# Mutating a nanobody against a Lentzea helix-turn-helix protein

The starting design is a 118-residue nanobody (VHH) directed at a helix-turn-helix domain-containing protein from Lentzea, whose sequence here may be just one domain. All structures and binding outcomes below are computed predictions, not assay measurements.

Target: MPLSEDNSPFEMARRATRKAEFTRALKQLLKESELSLKQLAEKAGSELPRTTAHNLVTKQFPKREGQLRAFLTGCGVSTEDITRWVKEWQRLLFNEQQADSPDASA

Starting nanobody: QVQLQESGGGLVQAGGSLRLSCAASGTFSILDLMGWYRQAPGKERELVAGISDYGSPYYADSVKSRFTISRDNAKNTVYLQMNSLKPEDTAVYYCAAWDVDNDDRWYWGQGTQVTVSS

Numbering runs sequentially along each chain, with no antibody scheme. The binder's L33, Y37, L47, Y58 and W106 gather around the target's helical F94. CDR2 also reaches the target's E65 and Q90, while the binder's D32 and D104 form salt bridges with the target's loop residues R64 and K63, respectively.

## 1. D104S

In terms of binding, D104S presumably leaves the nanobody on par with the starting design, which remains the running best. CDR3 gives up its salt bridge to the target's K63, and the serine finds no lasting partner. That bridge looks dispensable.

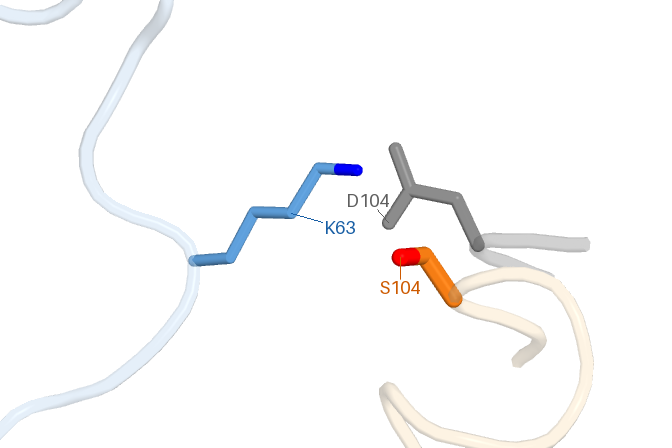
D104S beside the target's K63, with the old side chain in gray, the new one in orange and target residues in blue. The close-ups each come from a single predicted structure, whose polar contacts are dashed; the discussion ignores those that don't recur across predictions.

## 2. D32M, P57L and V100T

The model suggests that D32M, P57L and V100T together lower affinity, so they are dropped. Methionine in CDR1 trades the salt bridge with the target's R64 for packing against R64 and W89. The binder's position 57 stays peripheral, and its T100 still meets the target's K63. No single culprit stands out.

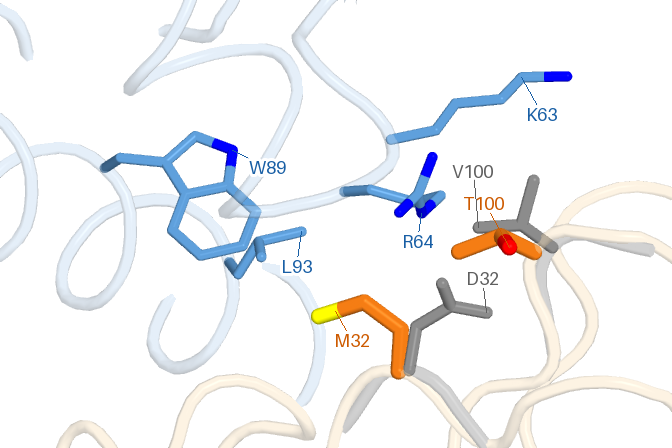
D32M and V100T with the target's K63, R64, W89 and L93.

## 3. S56T

With S56T, the binder's grip is expected to hold about steady, so serine stays. This CDR2 threonine preserves the hydrogen bonds to the target's E65 and Q90, adds one to R69, and leans against V86 and Q90. Extra contacts need not mean a better design.

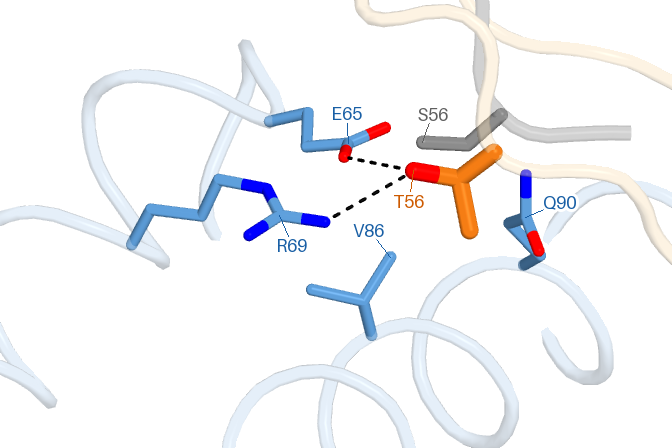
S56T with the target's E65, R69, V86 and Q90.

## 4. D32T

D32T is predicted to bind better than the running best, and it is carried forward. The CDR1 salt bridge to the target's R64 gives way to packing against W89. A small, neutral side chain may suit the edge of that aromatic ring better than a carboxylate, which is costly to strip of water.

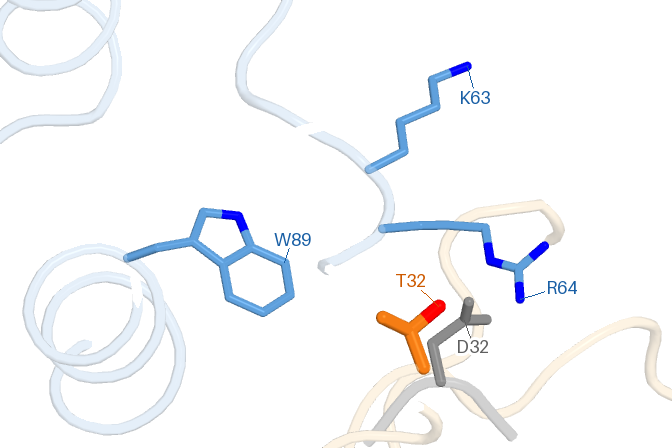
D32T with the target's K63, R64 and W89.

## 5. I51Y, Y54I and W106Q

The model puts the affinity of the I51Y, Y54I and W106Q variant far lower, and it is discarded. In CDR3, glutamine hydrogen-bonds to the target's Q97 but loses tryptophan's packing against F94. In CDR2, I54 lets go of the target's R69, while Y51 only grazes F94. The binder's L33 also leaves F94, so poorer burial of that ring is a plausible cause.

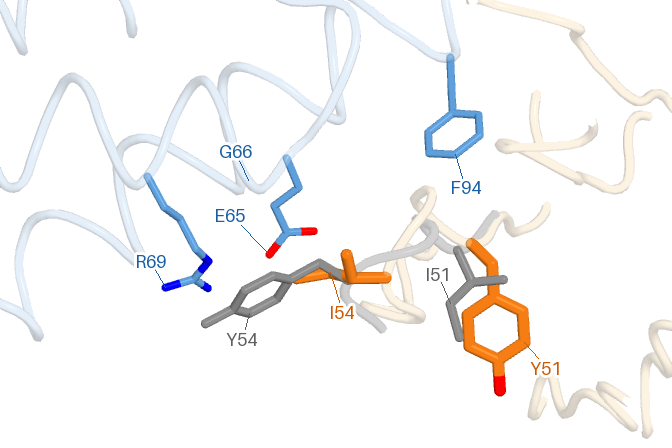
Y54I and I51Y with the target's E65, G66, R69 and F94.

## 6. S52T

S52T leaves expected binding about where it is and is not adopted. Threonine keeps this CDR2 position's hydrogen bond to the target's E65 and now touches W89 and Q90. Meanwhile the binder's L33 and W98 lose the target's W89 and L93, respectively, perhaps cancelling any gain.

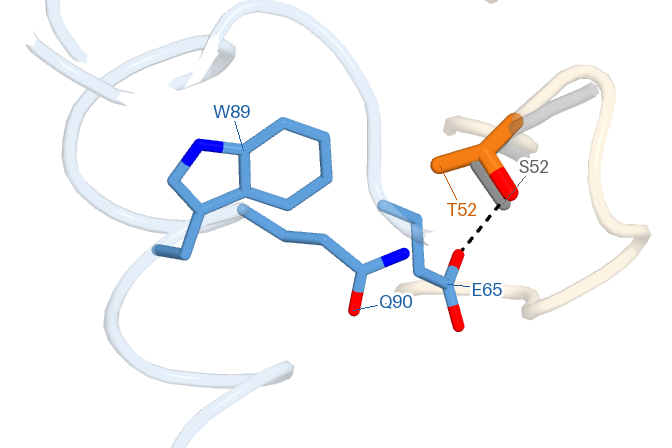
S52T with the target's E65, W89 and Q90.

## 7. L33A, Y54L and V100L

L33A, Y54L and V100L together presumably make a superior binder, which becomes the running best. In CDR3, the longer leucine reaches the target's R64 as well as K63, whose long aliphatic stems offer surface to pack against. A33 releases the target's W89, which the binder's S52 picks up, and L54 keeps the target's E65 but not R69. The binder's D103 also gains a salt bridge to the target's K63. The credit belongs to the set.

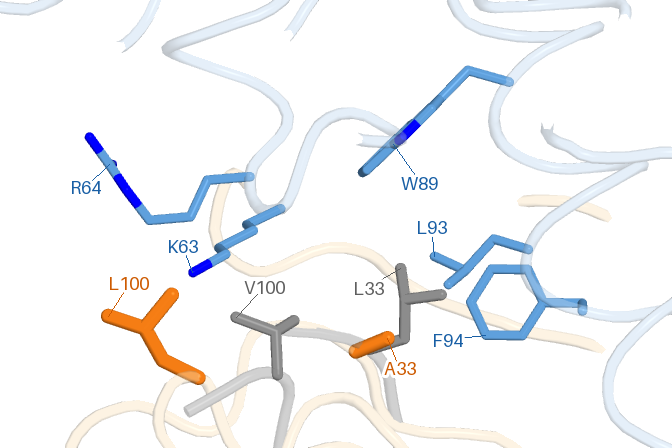
L33A and V100L with the target's K63, R64, W89, L93 and F94.

## 8. S52T, D53E and W98R

The model suggests that S52T, D53E and W98R raise affinity, and all three are kept. In CDR2, glutamate retains aspartate's salt bridge to the target's R64 and, being longer, also hydrogen-bonds to the backbone of E65 and G66. T52 adds contact with the target's Q90.

In CDR3, arginine swaps packing against the target's Q97 for a salt bridge to E96, despite the like charge of K19 nearby. The binder's W106 now engages the target's E96 too. Since S52T alone made little difference earlier, the other mutations or the combination probably account for the gain.

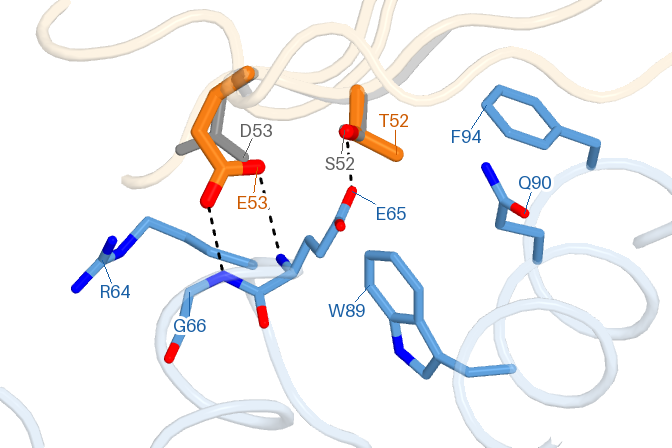
S52T and D53E with the target's R64, E65, G66, W89, Q90 and F94.

## 9. G50T, I51E and L100V

With G50T, I51E and L100V, the hold is predicted to loosen, so the running best stands. In CDR2, T50 gains packing against the target's F94, but E51 has no stable contact. The shorter V100 no longer reaches the target's R64, and the binder's R98 and W106 both lose the target's E96. These losses may outweigh the new packing.

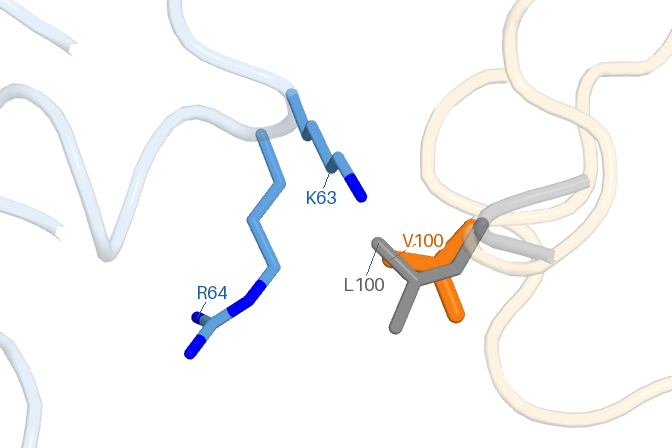
L100V with the target's K63 and R64.

## 10. D103G

D103G is computed to bind about as well as the running best, which is retained. Glycine removes this CDR3 position's packing and salt bridge with the target's K63. As with D104S, pairing with that lysine seems to matter little, perhaps because water competes well for its charge.

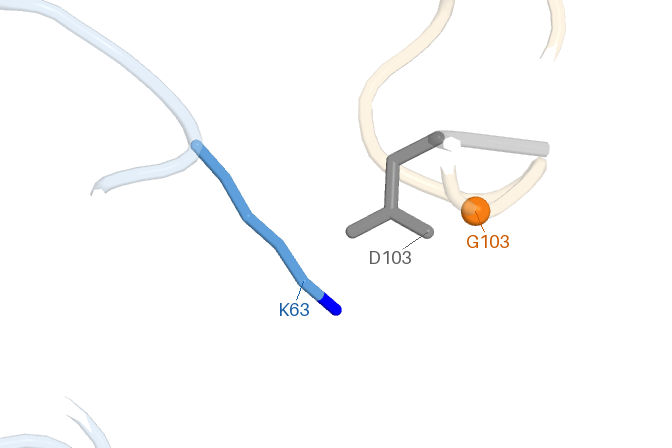
D103G with the target's K63.

## 11. I51W, E53Y and W106H

I51W, E53Y and W106H leave modelled affinity far lower and are dropped. Y53 cannot reproduce glutamate's salt bridge to the target's R64 and loses the nearby backbone bonds. The smaller H106 gives up the target's L93 and F94 and scarcely reaches E96, while W51 only brushes F94. The binder shifts on the target, plausibly because both CDR2 and CDR3 lose anchors.

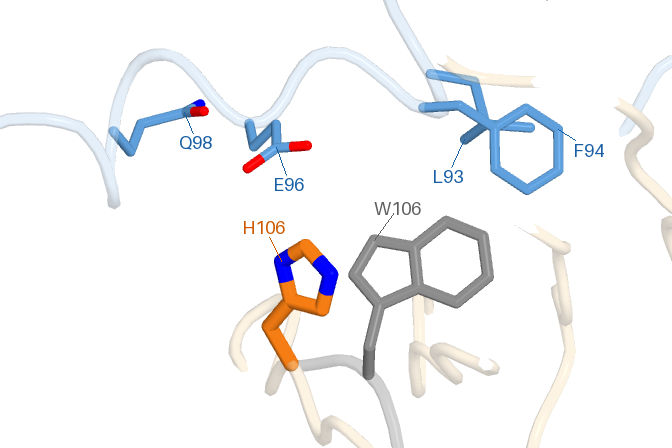
W106H with the target's L93, F94, E96 and Q98.

## 12. L54G

With L54G, the grip is expected to stay much the same, and leucine remains. Side-chain packing against the target's E65 is replaced by hydrogen bonds to E65 from the binder's backbone at positions 54 to 56. The CDR2 main chain can apparently compensate.

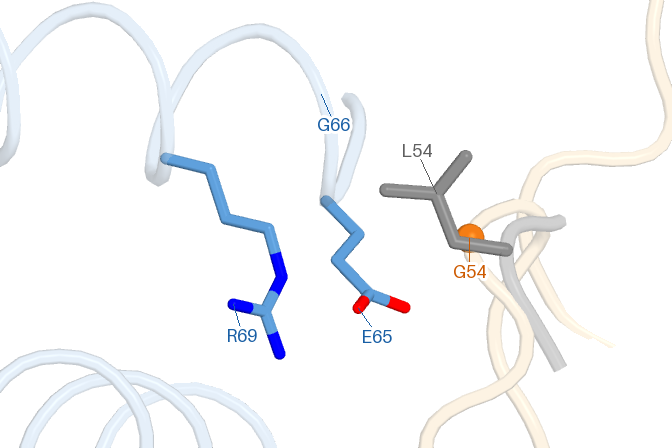
L54G with the target's E65, G66 and R69.

## 13. T32N, I51V and Y58S

T32N, I51V and Y58S presumably make an inferior binder and are not kept. The tyrosine in CDR2 lies across the target's K87, Q90, R91 and F94, whereas serine reaches only Q90. N32 bonds to the backbone of the target's K63 but leaves R64, and V51 remains marginal. The binder moves, and its E53 and R98 lose their salt bridges. Removing the broad ring may contribute.

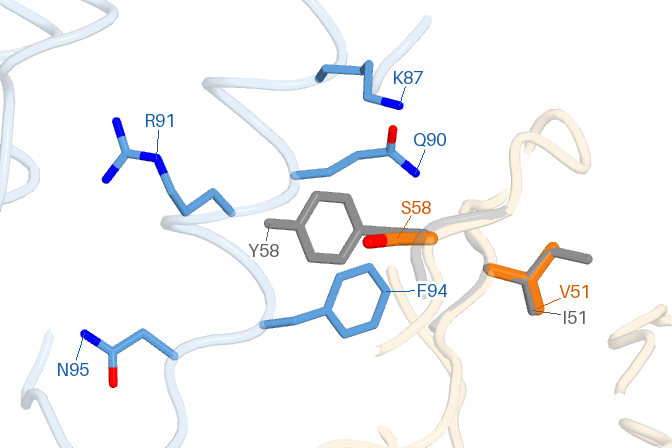
Y58S and I51V with the target's K87, Q90, R91, F94 and N95.

## 14. T32Y, T52H and E53S

The model suggests that T32Y, T52H and E53S sharply reduce affinity, so they are discarded. H52 keeps the target's W89 but loses the hydrogen bond to E65, S53 loses glutamate's whole network, and Y32 only skims the target's K63 and L93. The binder sits differently, perhaps because bulky rings fit poorly where threonines did and serine is too short to hold on.

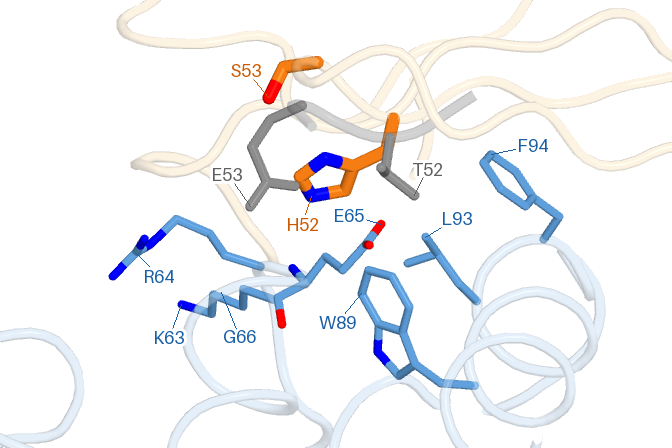
T52H and E53S with the target's K63, R64, E65, G66, W89, L93 and F94.

## 15. A33W, R98H and R105K

With A33W, R98H and R105K, the hold is predicted to loosen greatly, and the variant is dropped. H98 loses the salt bridge to the target's E96, while position 105 stays out of the interface. W33 gains the target's Q90 and L93, but the binder's Y37 and W106 lose their contacts with the target's F94. The new ring may crowd out its neighbors.

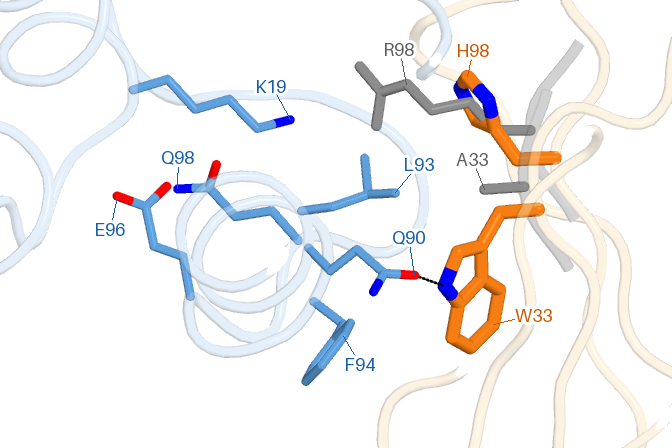
A33W and R98H with the target's K19, Q90, L93, F94, E96 and Q98.

## 16. E53Q, Y58Q and L100E

E53Q, Y58Q and L100E are expected to bind worse than the running best, which stays. Neutral Q53 loses the salt bridge to the target's R64, and Q58 retains only the target's Q90. The binder's E100 pairs with the target's R64 instead, but the binder shifts and its R98 leaves the target's E96 for D100. Replacement salt bridges do not appear to rescue the arrangement.

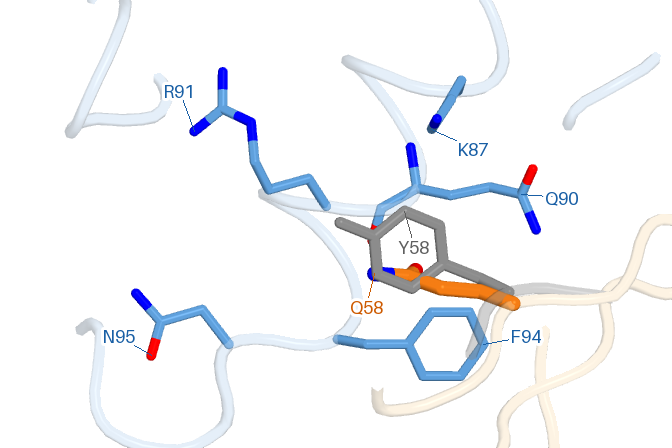
Y58Q with the target's K87, Q90, R91, F94 and N95.

## What this target wants from a binder

The overall best is variant 8, carrying D32T, L33A, S52T, D53E, Y54L, W98R and V100L. It is predicted to bind far better than the start, with a confidently modelled interface.

Final nanobody: QVQLQESGGGLVQAGGSLRLSCAASGTFSILTAMGWYRQAPGKERELVAGITELGSPYYADSVKSRFTISRDNAKNTVYLQMNSLKPEDTAVYYCAARDLDNDDRWYWGQGTQVTVSS

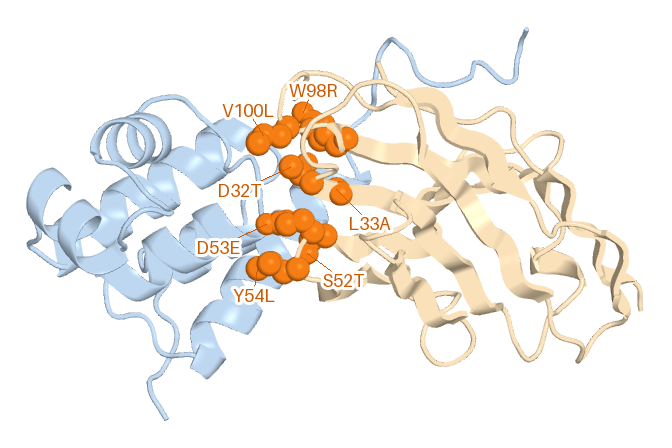
The final complex, with the target in pale blue, the binder in pale orange and side chains that differ from the start as orange spheres.

The predictions favor enclosing the target's F94 with large aromatics at binder positions 58 and 106, a small residue at 33, and the framework's Y37 and L47. Around the target's K63 to G66, they favor the binder's T32, a small hydroxyl side chain at 52 and 56, glutamate at 53 and leucine at 100. Arginine at binder position 98 complements the target's E96. Only D32T yields a predicted gain in isolation, so the other preferences are less certain.

The binder's side chain at 54 and its acids at 103 and 104 look individually expendable. The predictions argue against bulky rings at binder positions 32, 33 and 52, against shrinking Y58 or W106, and against removing the charge of E53 or R98. Every variant altering the binder's I51 also fares worse, though always with other mutations, and its slight contact with the target does not explain why.